The target is a protein from a Flavobacteriales bacterium, annotated as orotate phosphoribosyltransferase, and the sequence used may be just one domain. Its binding site combines a helix, a short piece of strand and neighbouring loops. The binder is a 125-residue nanobody, numbered sequentially along its chain rather than by an antibody scheme.

Target sequence: MAIFNSPHIKTRVSAKRFFEKYSNLNNLKEILPTQIVDYKSTEKTCSFKIESFTEIQLELNEAIPYKKISLISKDYDLNISLNCFIEEEEEGKAIVYLEIDADVNFFTKSIVEKPLKNLLKTLSQKIKELK

Starting nanobody: QVQLQESGGGLVQAGGSLRLSCAASGGNVNLNVMGWFRQAPGKEREFVAASIKSLDSTYYADSVRGRFTISRDNAKNTVYLEMNSLKPEDTAVYYCAAERPIRFYIDRPSQYDFWGQGTQVTVSS

Predicted structure:
Amino acid sequence: MAIFNSPHIKTRVSAKRFFEKYSNLNNLKEILPTQIVDYKSTEKTCSFKIESFTEIQLELNEAIPYKKISLISKDYDLNISLNCFIEEEEEGKAIVYLEIDADVNFFTKSIVEKPLKNLLKTLSQKIKELK
Amino acid sequence: QVQLQESGGGLVQAGGSLRLSCAASGGNVNLNVMGWFRQAPGKEREFVAASIKSLDSTYYADSVRGRFTISRDNAKNTVYLEMNSLKPEDTAVYYCAAERPIRFYIDRPSQYDFWGQGTQVTVSS
């Protein structure tokens, strides 16, 4: 089990606005860092590649209004979730926190660790810059 | 179609060394993942080592760590396995395997589309 965390991110958008926009996976396209290629989606599913890796497929697992958006992998062998936690801070602003949970073997952890940490860093920057 | 050809197998006494080679040819030989598996009689094919070019990294099964070294010659589209301090337990057919994307489980044979025909390594006591 490997867990990767982002810093806490102060947004320029409310918890409500953030949740309502990004609980639709078509809208994630707007904040994708350059490591993500071949992004395809529906409202509740997505697929993409990170750098030189094979395709990852995720689906919306849990959406708790204004508090949490959770995506989980569809691949039988890969057990990864992406969790987005949202807190109201002030009117019109929120705190967002990202977590990747990866239930993968030792070799896979070694391979994905740096790319996933880098992804969280760059995705966090994109979220901070939302207007 | 990509073809992988192993060479360098043979008979060696315990404690000895061998160097295996795997040359890729035929088609697009830009293979990001190249590695070695082995299969002893009556056993399943098991992971030995892999090289991932885009990550500039190498990976080894615990049973060979410190004794085997994987390396690449990208100009020749060839991967090597230097095997030192060989043991009778290393006796197996050694298979070269390759794949273009990084799949999530490099230690699983099912994650590789390209395979060589194998080369026999026999370590006598």

Every structure and outcome here is a computed prediction, untested by experiment.

At the start, the binder's framework residue F47 and CDR2 residues I52, L55 and Y59 cover target F107 and I111 on the helix. CDR3 runs alongside target S52 to T54, sets its F104 among hydrophobic side chains, and reaches target D77 and N105. Each step makes replacements in the binder and is compared with the parent, the best design so far.

Step 1. Does predicted binding go down after Y105H and I106Y?

Prediction: Yes, sharply, and the parent stays. In the parent, binder Y105 hydrogen-bonds to the backbone of target D77 and lies against target N105 and T108, while binder I106 touches target F107 and I111. The variant has no reliable placement on the target. A smaller, more polar ring at 105 or extra bulk at 106 could be responsible.

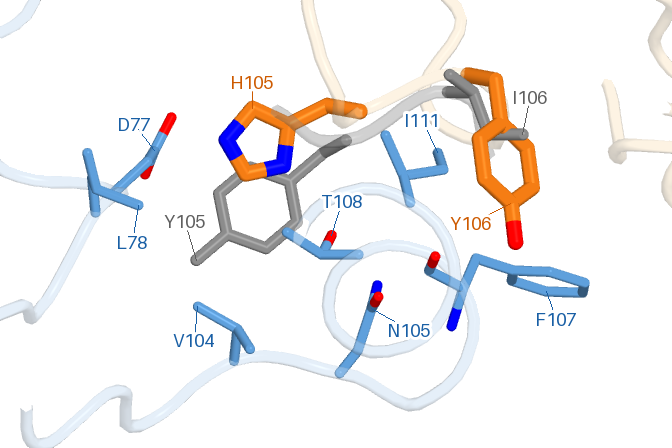
Y105H and I106Y laid onto the parent's pose near target D77, N105, F107 and I111, with old side chains gray, new ones orange and target residues blue. Only one of the repeated predictions is pictured each time, with dashes for its possible hydrogen bonds; the discussion ignores those that don't recur across predictions.

Step 2. Would the I102F variant be expected to bind better or worse than the parent?

Prediction: Much worse, so it is dropped. Binder I102 in CDR3 makes backbone-to-backbone hydrogen bonds with target S52 and T54 and rests against S52 and F53. With phenylalanine, no convincing complex emerges. Isoleucine favors an extended backbone, and a large ring may fit this close pairing poorly.

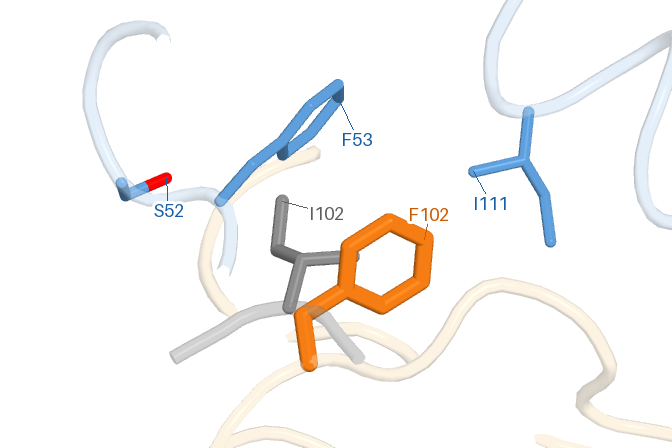
I102F beside target S52, F53 and I111.

Step 3. What does Y59L do to predicted affinity?

Prediction: It raises it, and this variant becomes the parent. Leucine in CDR2 covers the same target residues as tyrosine did, F107 and I111, and may suit that greasy surface better with no hydroxyl to accommodate. Nearby, binder Y105 gains contact with target L78, while binder I106 loses target F107.

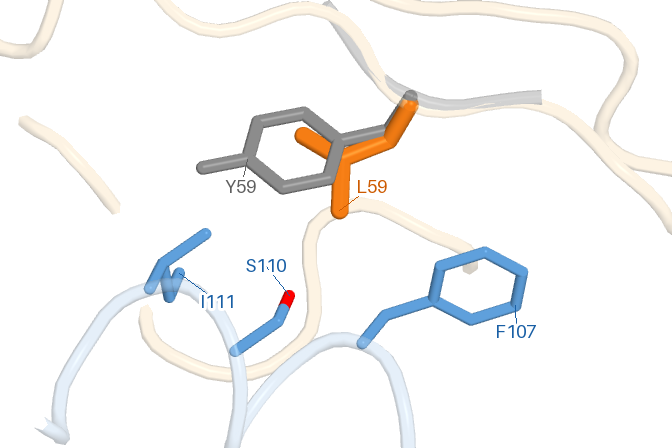
Y59L beside target F107, S110 and I111.

Step 4. Do L59Y and I102G loosen the binder's modelled hold?

Prediction: Yes, severely, and the pair is discarded. The binding position becomes uncertain. Tyrosine at 59 merely restores the starting residue, which was compatible with docking, so suspicion falls on glycine. It removes the side chain that lies against target S52 and F53 and probably makes the paired backbone too flexible.

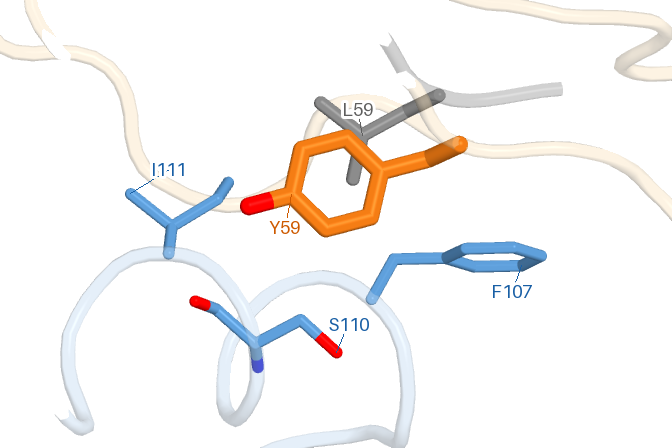
L59Y beside target F107, S110 and I111.

Step 5. After I106A, does predicted binding fall?

Prediction: Yes, a long way, so isoleucine stays. In this parent, binder I106 only grazes target I111, yet the alanine variant has no dependable docking position. So light a contact does not explain the loss. Isoleucine may help support the shape of CDR3.

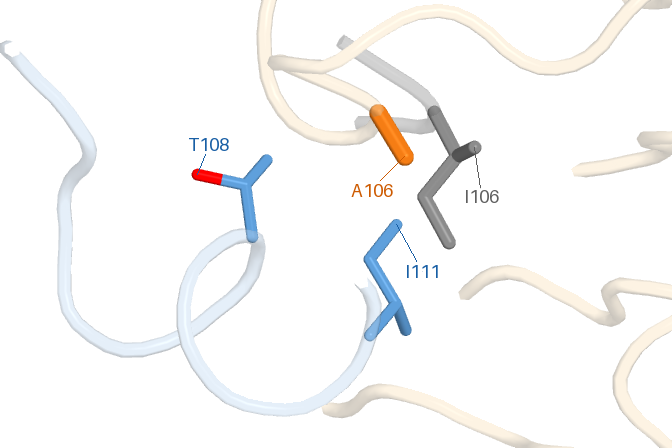
I106A beside target T108 and I111.

Step 6. Should I52D bind better or worse than the parent?

Prediction: Far worse, and it is not kept. Binder I52 in CDR2 rests on target I111, and with aspartate the model cannot settle on a complex. The likely cost is a negative charge pressed against a hydrophobic surface, where it would give up water with nothing to pair with.

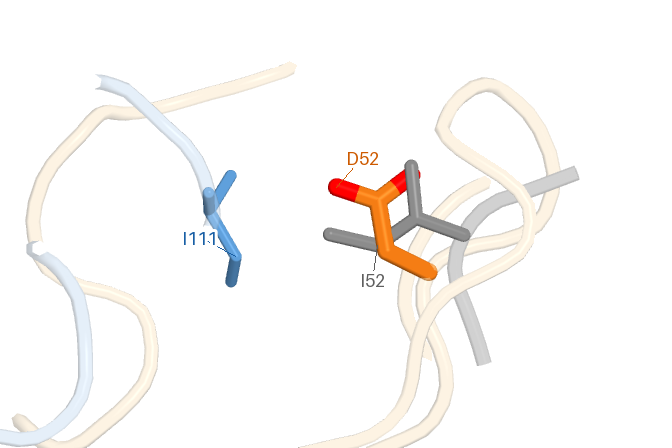
I52D beside target I111.

Step 7. How does I106N affect predicted affinity?

Prediction: It lowers it greatly, leaving the parent unchanged. Asparagine is close to isoleucine in size but polar, and like alanine it yields no reliable pose. The faint contact with target I111 again explains little, though both results suggest a need for hydrophobic bulk here.

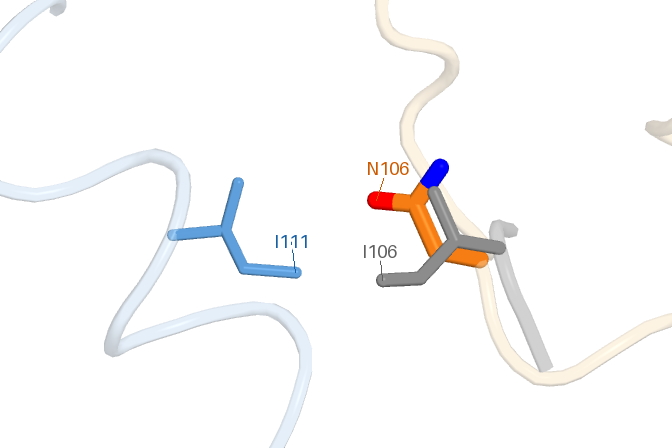
I106N beside target I111.

Step 8. Does R103L reduce the binder's expected grip?

Prediction: Yes, drastically, so arginine remains. Binder R103 in CDR3 lies against target T54 without a salt bridge to the target, and the leucine variant cannot be placed with confidence. The contacts leave this unexplained, although arginine's length or charge may matter to the loop.

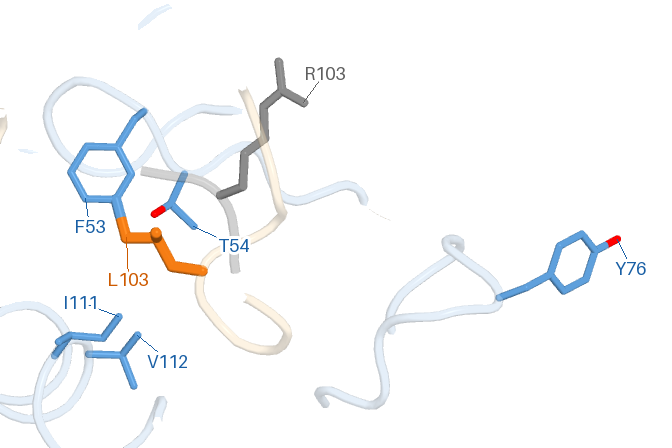
R103L near target F53, T54 and Y76.

Step 9. Does predicted binding decline with Y105F and D107E?

Prediction: No, it rises, and both replacements enter the parent. Binder F105 keeps its ring against target D77 and L78 but gives up the hydrogen bond to the D77 backbone and the contacts with target N105 and T108. Binder E107, like the shorter aspartate, hydrogen-bonds to target N105 and touches target F107. A less polar ring or a longer acid might fit better, but this step cannot separate them.

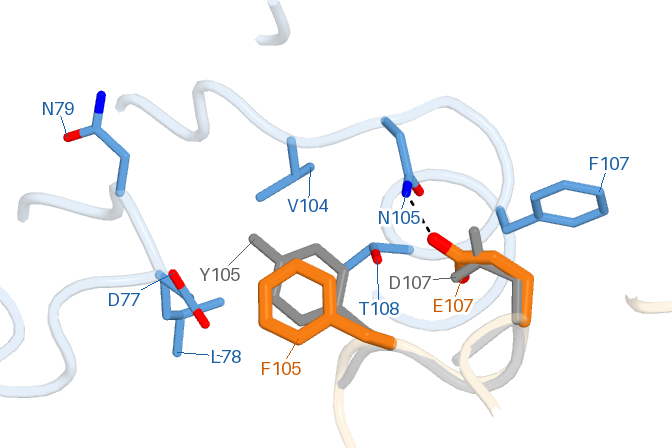
Y105F and D107E near target D77, L78, N105 and F107.

Step 10. Is F104H expected to bind better or worse than the parent?

Prediction: Much worse, and phenylalanine is retained. Binder F104 nestles among target F53, T54, I56, L78 and V112, and its backbone hydrogen-bonds to target T108. Histidine gives no trustworthy pose. Its smaller, polar ring is probably a poor match for this largely hydrophobic pocket.

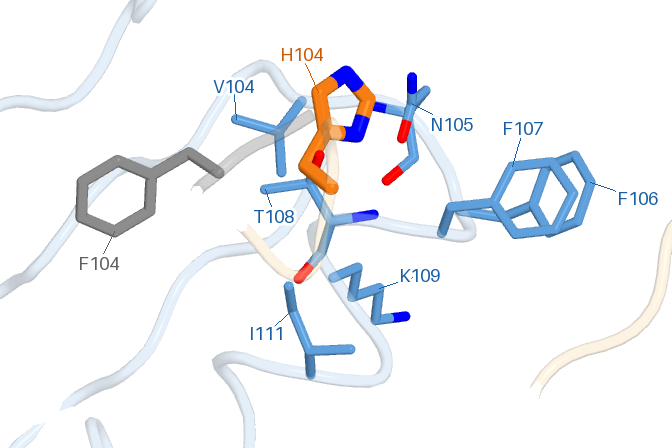
F104H laid onto the parent's pose near target V104, F107, T108 and I111.

Step 11. What do I52V and R108K do to predicted affinity?

Prediction: Nothing meaningful, so the parent stays. Binder I52 touches target I111 and binder R108 forms a salt bridge with target D77, whereas neither valine nor lysine keeps a steady contact. Both interactions therefore look dispensable. That suggests aspartate's charge, more than a lost contact, was the trouble in step 6.

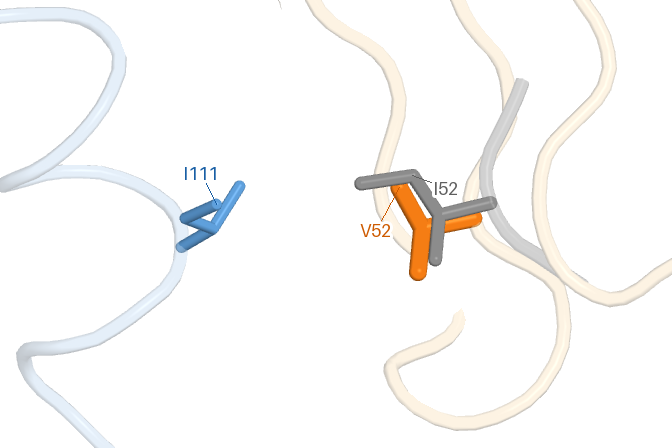
I52V beside target I111.

Step 12. Do P101A and I102F weaken the modelled hold?

Prediction: Yes, greatly, and neither is kept. Binder P101 rests on target T54, next to the backbone pairing made by I102, and the variant has no well-defined binding position. I102F alone had the same effect in step 2, so little can be concluded about alanine at 101.

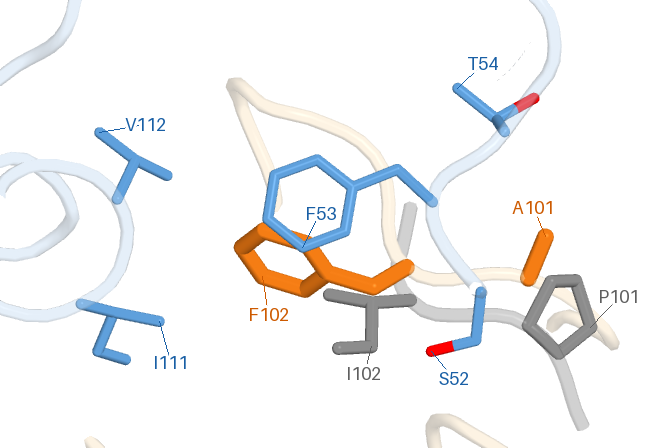
P101A and I102F near target S52, F53 and T54.

Step 13. Does predicted binding drop after L59V and F105V?

Prediction: Yes, steeply, and both are set aside. Binder V59 still meets target F107 but loses I111, and binder V105 still meets target D77 but loses L78. A new contact between binder L55 and target F53 does not compensate. Valine seems too short to span these surfaces, though each replacement's share is unknown.

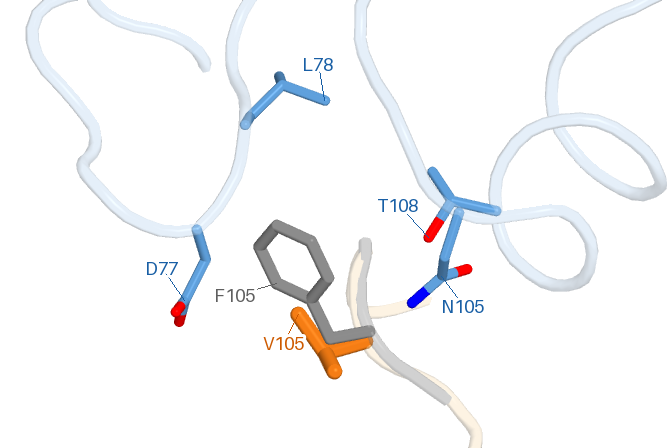
F105V near target D77, L78, N105 and T108.

Step 14. Should F105Y bind better or worse than the parent?

Prediction: Worse, so F105 stays. The binder's restored tyrosine touches target D77 and L78 and adds T108, but its earlier hydrogen bond to the D77 backbone does not return. A hydroxyl partly buried without a partner could explain the loss. With E107 present, phenylalanine is the preferred ring.

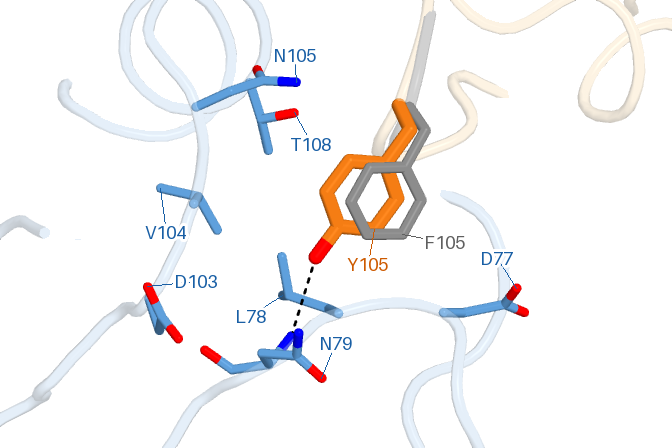
F105Y near target D77, L78 and T108.

Step 15. How do P101E and F104G change predicted affinity?

Prediction: They lower it heavily, and the parent stands. No credible complex is found. Glutamate replaces the proline that rests on target T54, while glycine removes the ring from the pocket around target F53, L78 and V112. Given step 10, the emptied pocket is a plausible cause, but the pair alone cannot establish that.

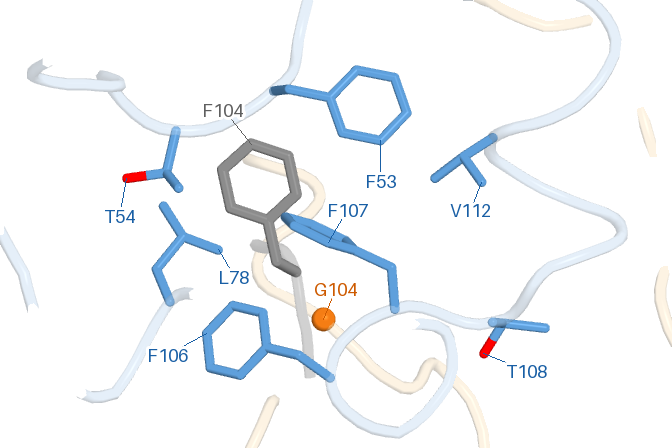
F104G near target F53, T54, L78 and V112.

Step 16. In the current parent, does I102F reduce the expected hold?

Prediction: Yes, by a wide margin, so I102 remains. The parent's pairing with target S52 and T54 again gives way to an uncertain pose. The changes at binder 59, 105 and 107 have apparently made the ring no easier to accommodate.

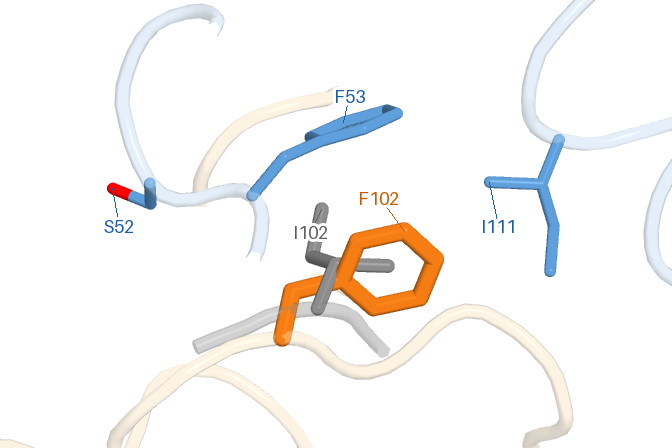
I102F beside target S52, F53 and I111.

Step 17. Does predicted binding go down with P101E alone?

Prediction: No, it goes up, and the replacement is kept. Proline only rests against target T54. Glutamate keeps that contact, adds a hydrogen bond to T54 and forms a salt bridge with target K49, plausibly because it has the reach and charge that proline lacks. This also points to F104G as the cause of the loss in step 15.

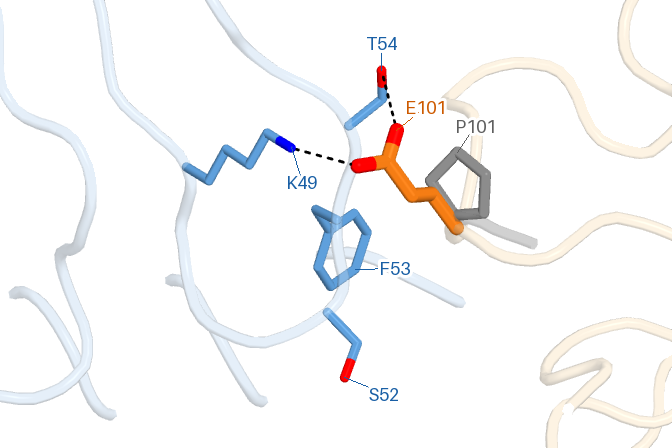
P101E near target K49, S52, F53 and T54.

The best design overall carries Y59L, P101E, Y105F and D107E. It is predicted to bind far better than the starting nanobody, and its interface is modelled with confidence.

Final nanobody: QVQLQESGGGLVQAGGSLRLSCAASGGNVNLNVMGWFRQAPGKEREFVAASIKSLDSTLYADSVRGRFTISRDNAKNTVYLEMNSLKPEDTAVYYCAAEREIRFFIERPSQYDFWGQGTQVTVSS

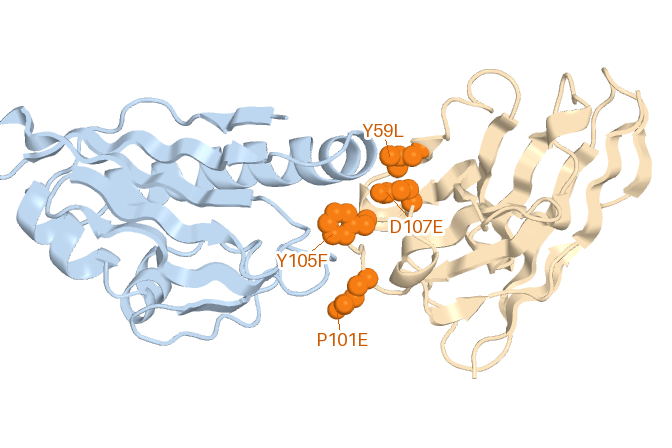
The final complex, with the target pale blue, the binder pale orange and side chains that differ from the start as orange spheres.

For this target, the predictions favor a hydrophobic centre with polar partners around it. In CDR3, that means phenylalanine at binder 104 for the pocket around target F53, I56, L78 and V112, and isoleucine at 102, where the backbone pairs with target S52 and T54. Phenylalanine at binder 105 suits target D77 and L78, and leucine at 59 suits target F107 and I111. Binder R103 and I106 are worth keeping, although their contacts do not show why.

Among the polar positions, the predictions favor glutamate at binder 101, facing target K49 and T54. Glutamate at 107 keeps a hydrogen bond to target N105, but has no demonstrated advantage over aspartate. Valine at 52 and lysine at 108 are tolerated together.

The changes the models disfavor are a negative charge at binder 52, phenylalanine or glycine at 102, leucine at 103, histidine or glycine at 104, alanine or asparagine at 106, and shortening both 59 and 105 to valine.